# Fitting a minibinder to the strand edge of a universal stress protein

A hydrophobic patch beside an exposed β-strand poses two chemical problems at once. The strand's backbone needs hydrogen-bond partners in the right geometry, while the oily side chains next to it need to be covered by something of matching shape. The site on this bacterial universal stress protein had both features, with charged residues around its rim.

Target sequence: MEYKKALIIIRNKDYALDGMRSALGLAVENMYSYAHLLDTEIDKLDDNNQDRLEMLRDMEGEVYTNVQSNVDQNGLEFMSIEELGEKLREMDVIVPYGII

Starting minibinder, 82 residues: MEEKIREVIRKIYELVKKYGQELEIYVTPREVRAELHLTDEKGEENVYIINAALPEEFTDEQILEILEFILLILKIMLEVNN

The two are predicted to dock like this:
Amino acid sequence: MEYKKALIIIRNKDYALDGMRSALGLAVENMYSYAHLLDTEIDKLDDNNQDRLEMLRDMEGEVYTNVQSNVDQNGLEFMSIEELGEKLREMDVIVPYGII
Amino acid sequence: MEEKIREVIRKIYELVKKYGQELEIYVTPREVRAELHLTDEKGEENVYIINAALPEEFTDEQILEILEFILLILKIMLEVNN
């Protein structure tokens, strides 16, 4: 059985943690699940959110970003806009997150 | 606000037309969904679902934000790989 792939794109700092949690929720629902923080800097993750990131990675997901401070501060995976375009072409579902 | 929404939809149309691809957009009070059909170099069609849905109704402002976000996603998908 091959799982579907979903990528959640986050452009609003206020919804970043909730968007990352939603990616973990999709992974629990048998999807390969990813998030990308696009041009959006976040603060240092607290212990609970660090645990959620580790859980997502244990389920073969990832949180990407094109903002270097997110990589340096929180150990997120760097992904340029060019690389994001290629990744999006591998997805089944794309979710623009944080509109509300 | 209605004029801003029309303008974003026009920009989406021009982008999809420029790259010779197919896009269907469904807008309801609780859902904005785009179905992008891309034909690769081998002639194979791939379908991509871009979806935002909420349990409550979107305002016009929120619909505009979703459409602008979809436009950005389409630019990233189409212009980066061309």

Every structure and outcome described here was computed, and none was measured.

In the starting model, the binder's third strand paired with the target, I49 making backbone hydrogen bonds to target D92 and I94, and N51 to target I94. The binder's second helix lay across the neighbouring surface, from target I99 and I100 at one end to a target helix carrying I81, L84 and L88 at the other. Each variant was made from the running best and compared with it.

## 1. N81Q

The predicted effect of N81Q was neutral, and the starting design remained the running best. Binder N81, in the loop after the second helix, had only grazed target G85, E86 and R89. The longer glutamine made no lasting contact, and binder F58 also lost touch with target I100. These peripheral contacts appeared to be dispensable.

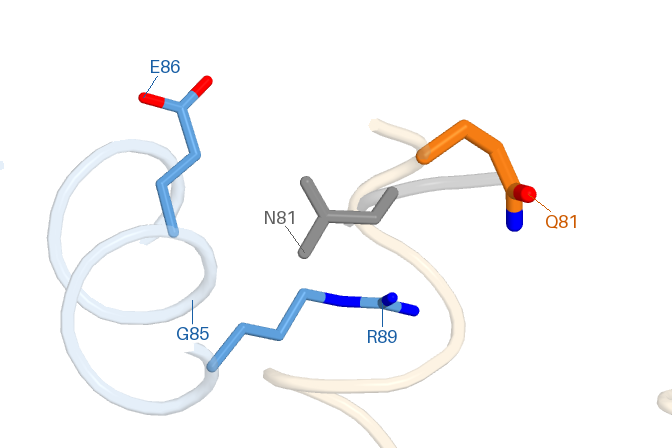
N81Q near target G85, E86 and R89, with the old side chain in gray, the new one in orange and target residues in blue. Dashes in these pictures mark polar contacts in a single prediction; the discussion ignores those that don't recur across predictions.

## 2. L72Q/I76A

L72Q/I76A had a strongly negative predicted effect. Both positions lie on the binder's second helix, where L72 had rested against target R11 and I76 against target I81, L84 and L88. The variant could not be placed reliably on the target. Making one side chain polar and shortening the other probably removed too much hydrophobic surface, though their shares could not be separated.

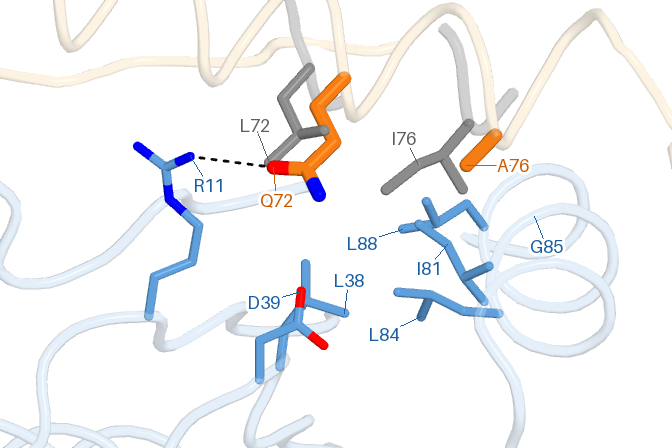
L72Q and I76A with target R11, I81, L84, L88 and neighbouring residues.

## 3. I73A

For I73A, the predicted effect was large and negative. Binder I73 had reached from the second helix to target I9, I94 and P96, hydrophobic residues on the target's strands. With alanine there, no dependable binding arrangement emerged. A methyl group presumably could not fill the space, leaving a cavity in the middle of the interface.

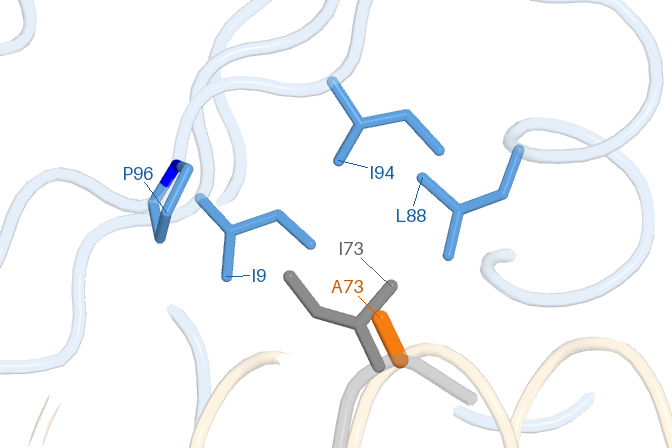
I73A with target I9, L88, I94 and P96.

## 4. L54K

L54K was predicted to make essentially no difference and was not kept. Lysine in this binder loop leaned on target I100 just as leucine had, although binder F58 lost its contact with that residue. Lysine can offer several methylene groups for packing while leaving its charge in water, which may explain the tolerance.

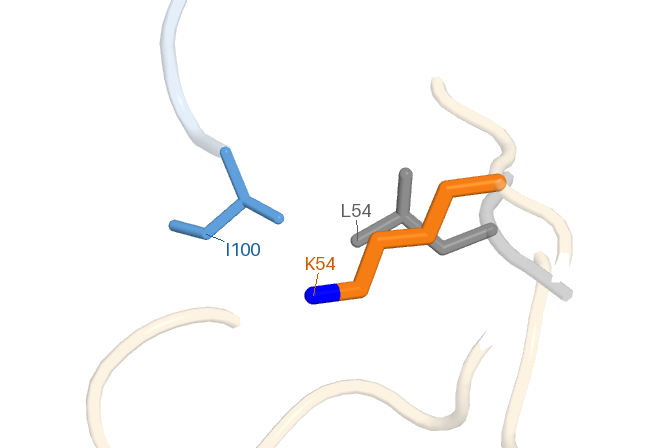
L54K beside target I100.

## 5. M77I

The predicted effect of M77I was negative. From the binder's second helix, M77 had touched target L88 and I94 and formed a backbone hydrogen bond with target R89. Isoleucine kept L88 and the hydrogen bond but lost I94. Both side chains are hydrophobic, so shape was the likely issue: isoleucine branches near the backbone and lacks methionine's flexible reach.

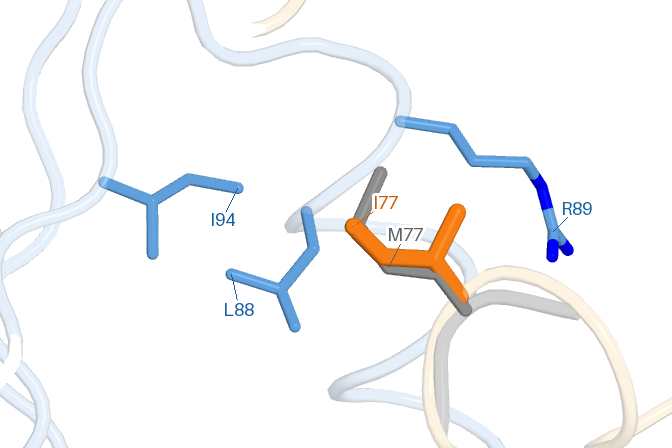
M77I with target L88, R89 and I94.

## 6. E65S

E65S had a strongly positive predicted effect and became the running best. Binder E65, on the second helix, had lain against target I99. Serine kept that contact and added a hydrogen bond to the backbone of target I100.

The surroundings shifted too. Binder Q62 gained target I99, and binder F69 exchanged I99 for target I10 and I100, while binder L54 and F58 let go of I100. A small, neutral hydroxyl probably let the end of the target chain settle against the helix better than a longer, charged glutamate had.

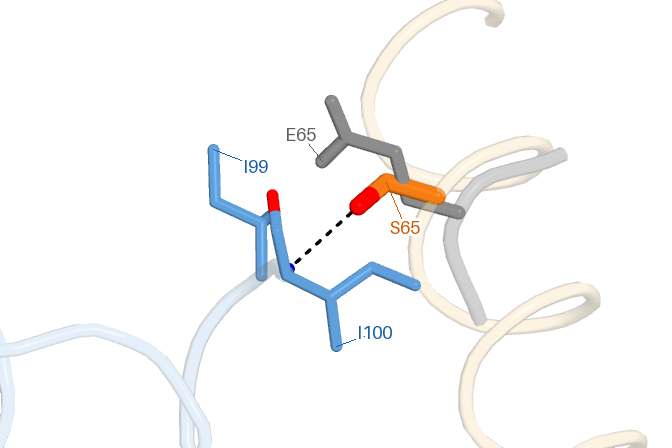
E65S beside target I99 and I100.

## 7. S65D/I76D

With S65D/I76D, the predicted effect was sharply negative. Binder S65 had supplied the hydrogen bond to target I100, and binder I76 had covered target I81, L84 and L88. The variant had no trustworthy modelled position on the target. Either carboxylate could have been responsible, since aspartate normally cannot donate a side-chain hydrogen bond and is costly to bury.

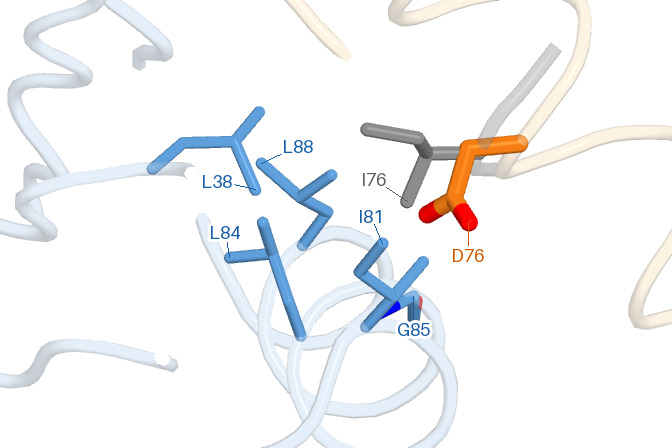
I76D, with the variant laid onto the earlier design's pose, near target I81, L84, G85 and L88.

## 8. N81G

N81G produced a large negative predicted effect. Binder N81 had brushed target E82, G85 and E86, and glycine still brushed E82 and E86. So small a change in contacts did not explain the result, especially as glutamine had been tolerated earlier without any lasting contact. Glycine's flexibility may have loosened the end of the binder's helix.

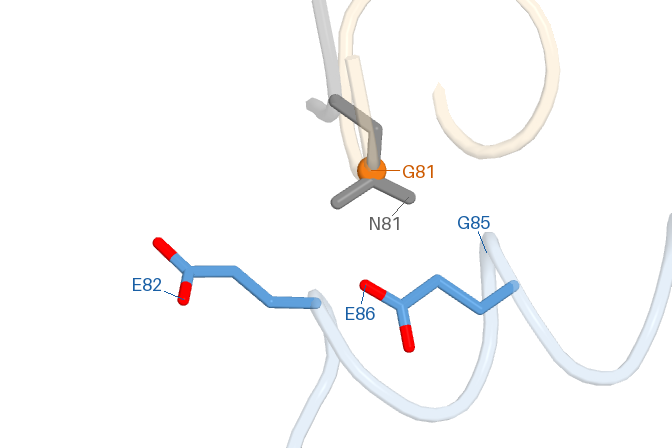
N81G near target E82, G85 and E86.

## 9. I76D

On its own, I76D was strongly negative in its predicted effect. The binder's isoleucine had nestled against target I81, L84 and L88, and with aspartate the complex could no longer be modelled with confidence. A charge among these side chains would probably lose its water without gaining a partner. This mutation was enough to reproduce the loss seen in variant 7, leaving the role of S65D there unknown.

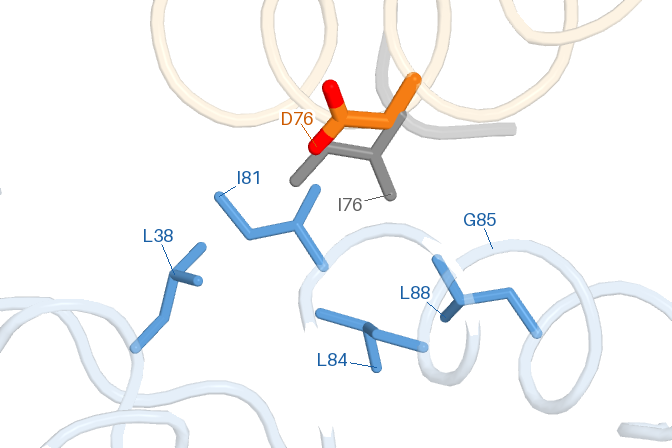
I76D, with the variant superimposed on the earlier design's pose, beside target I81, L84, G85 and L88.

## 10. V80P

The predicted effect of V80P was negative. Binder V80, at the end of the second helix, had sat against target I81 and E82, whereas proline held no regular contact. Binder M77 gained packing with target R89, but binder Q62 lost target I99. Proline has no backbone NH to continue a helix, so it may have distorted the last turn.

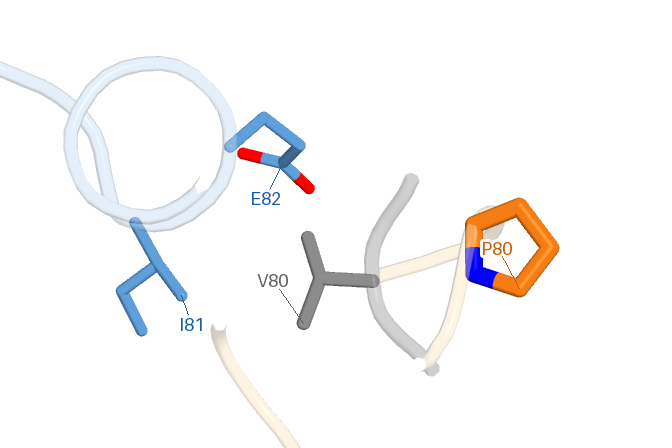
V80P near target I81 and E82.

## 11. M77V

For M77V, the predicted effect was negative and large. Valine touched target L88 and R89 but lost methionine's contact with target I94 and the backbone hydrogen bond to R89. The losses spread: binder I50 no longer packed against target I94, binder N51 lost its backbone pairing with it, and binder S65 lost its hydrogen bond to target I100. The short, branched side chain seemed to unsettle the whole interface.

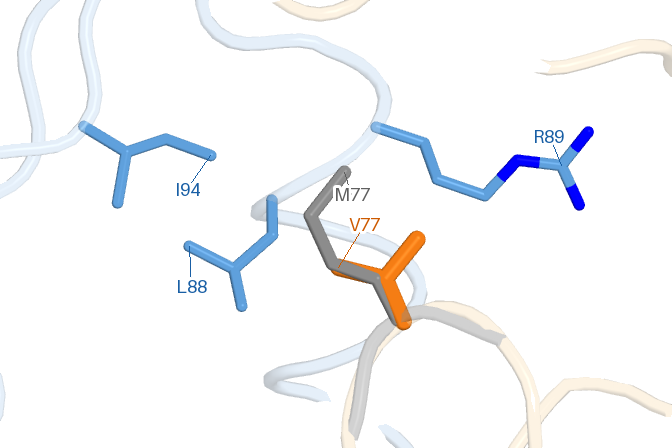
M77V with target L88, R89 and I94.

## 12. S65D/M77W

S65D/M77W had a strongly negative predicted effect. Binder D65 only skimmed target I99 and I100, without serine's hydrogen bond. Binder W77 touched target L88, R89 and I94 but lacked the backbone hydrogen bond to R89.

Elsewhere, binder I73 gained target L88 and binder V80 gained target G85, while binder Y48 lost its hydrogen bond to target R89 and binder F69 lost target I10. The charge, the bulky ring or both may have shifted the fit.

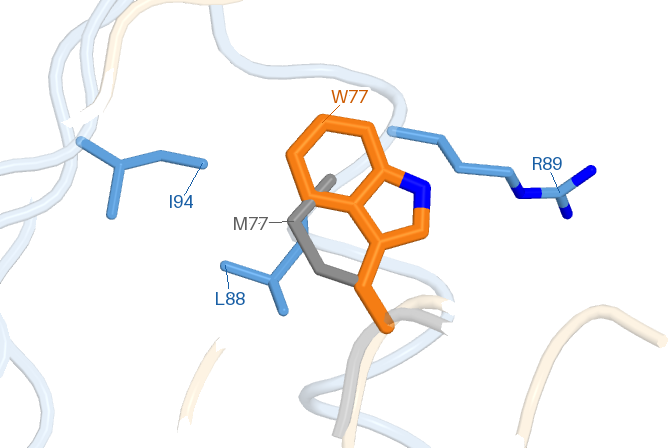
M77W with target L88, R89 and I94.

## 13. I50L/N51Y

The predicted effect of I50L/N51Y was neutral, so the E65S design stayed the running best. On the binder's pairing strand, L50 kept target I94 but lost target P96, while Y51 preserved the backbone pairing with I94. Binder I73 also picked up target L88. Strand pairing uses main-chain atoms, which may be why such a different side chain was accommodated at position 51.

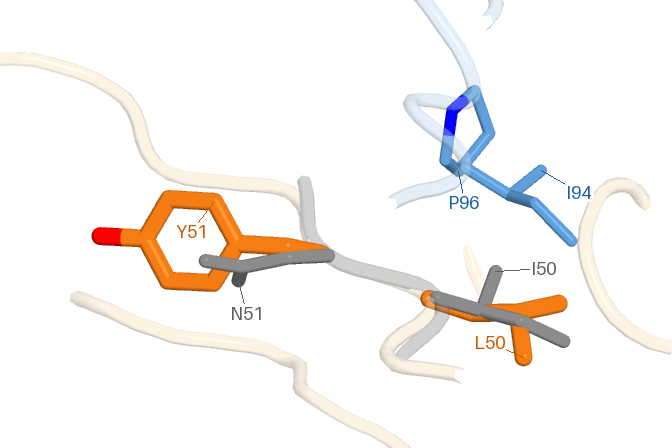
I50L and N51Y beside target I94 and P96.

## 14. L38I/N51V

L38I/N51V gave a positive predicted effect, and both mutations joined E65S in the running best. On the binder's second strand, L38 had made no consistent target contact, and I38 only grazed target R89. Binder V51 paired with target I94 as asparagine had.

These contacts did little to explain the gain. Isoleucine and valine both favor β-strands and may have steadied the binder's sheet, but neither mutation was tried alone.

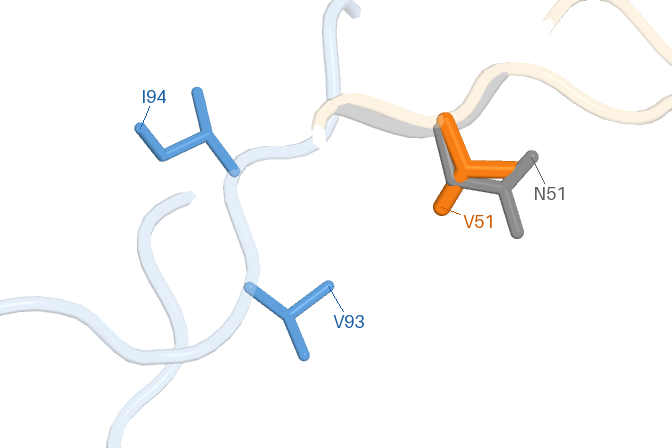
N51V beside target V93 and I94.

## 15. N46H/N81G

The predicted effect was negative for N46H/N81G. Position 46, on the binder's third strand, made no lasting target contact as either asparagine or histidine. Binder position 81 went from lightly touching target G85 and E86 to lightly touching E82. The contacts again offered little explanation. N81G was the likelier cause given variant 8, although histidine's part remained unknown.

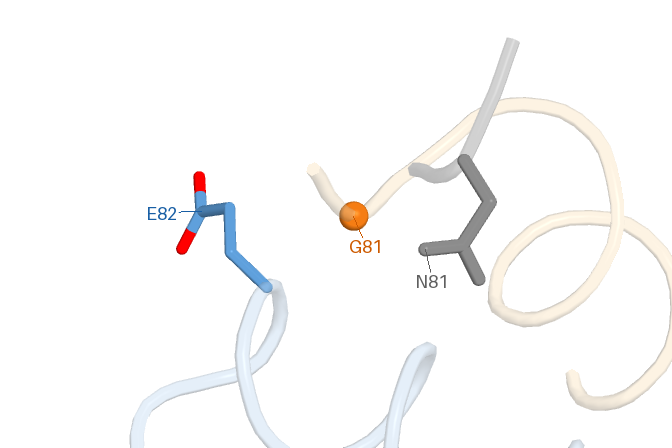
N81G near target E82, with the old binder laid onto the new pose.

## 16. F69S/V80Y

F69S/V80Y had a large negative predicted effect. Binder F69 had spread its ring across target I9, I10, R11, P96 and I100, and serine replaced all of this with a hydrogen bond to R11. Binder Y80 kept target I81 but lost E82. Binder I66 and M77 gained packing with target I99 and R89, respectively. Losing the ring looked like the greater cost, but this pair alone could not establish that.

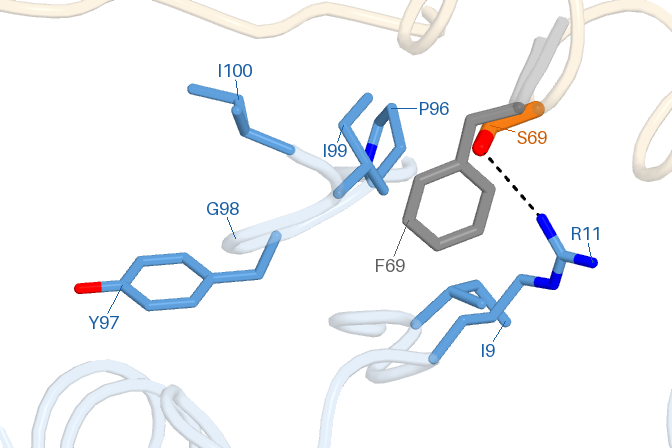
F69S with target I9, R11, P96, I100 and neighbouring residues.

## 17. P55D/V80Y

P55D/V80Y left the prediction about level, a neutral effect, and was not carried forward. Binder loop position 55 had no persistent target contact before or after. Binder Y80 again kept target I81 and lost E82. Unless P55D masked a cost, the end of the helix could accept a large aromatic side chain.

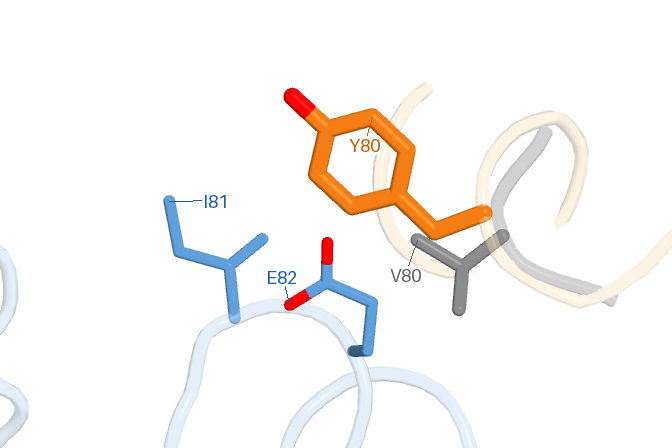
V80Y beside target I81 and E82.

## 18. F69S

Taken alone, F69S had a negative predicted effect. The binder again traded the ring's packing against target I9, I10, R11, P96 and I100 for a hydrogen bond to R11. New contacts from binder I66 to target I99 and from binder M77 to target R89 apparently did not compensate. The loss was milder than in variant 16, suggesting that V80Y carried a cost once the ring was gone.

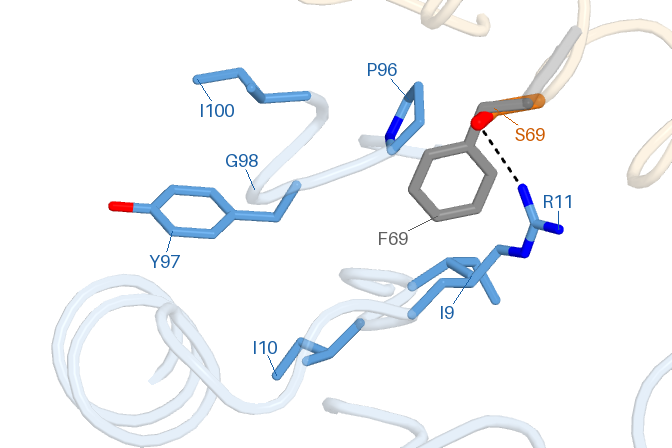
F69S with target I9, I10, R11, P96, I100 and neighbouring residues.

## The overall best design

The best design was variant 14, carrying L38I, N51V and E65S. Its predicted improvement over the start was large, and its interface was modelled with confidence.

Final sequence: MEEKIREVIRKIYELVKKYGQELEIYVTPREVRAELHITDEKGEENVYIIVAALPEEFTDEQILSILEFILLILKIMLEVNN

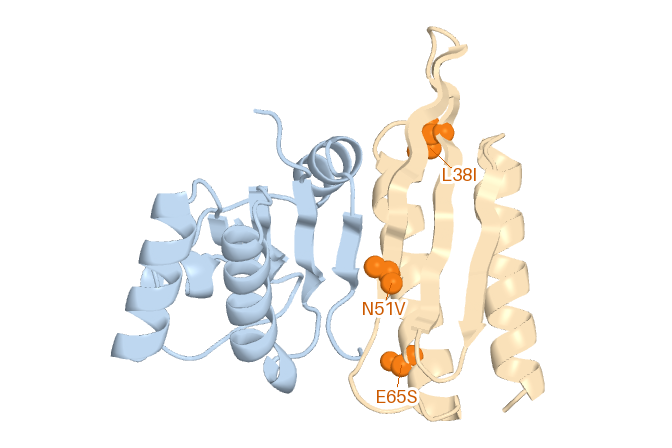
The whole final complex, with the target in pale blue, the binder in pale orange and side chains that differ from the start as orange spheres.

## What this target wants from a binder

The predictions favored a paired strand beside a closely fitted hydrophobic helix. On the strand, binder positions 49 and 51 supplied backbone hydrogen bonds, with Y48 against target R89 and a hydrophobic residue at 50 against target I94. Strand-forming side chains at binder positions 38 and 51 were favored as a pair.

On the binder's helix, the predictions favored an aromatic ring at 69, isoleucine at 73 and 76 for the target's hydrophobic patches, and flexible methionine at 77 to span target L88 and I94. L72 lay against target R11 but was never changed alone. At binder position 65, small, neutral serine was preferred, with its hydrogen bond to the backbone of target I100.

The predictions disfavored shrinking binder residues 69 or 73, placing a negative charge at 76, and using β-branched residues at 77. Aspartate at 65 was suspect, though only tried in combinations. The binder's periphery was more forgiving, but even there the models favored avoiding proline at 80 and glycine at 81.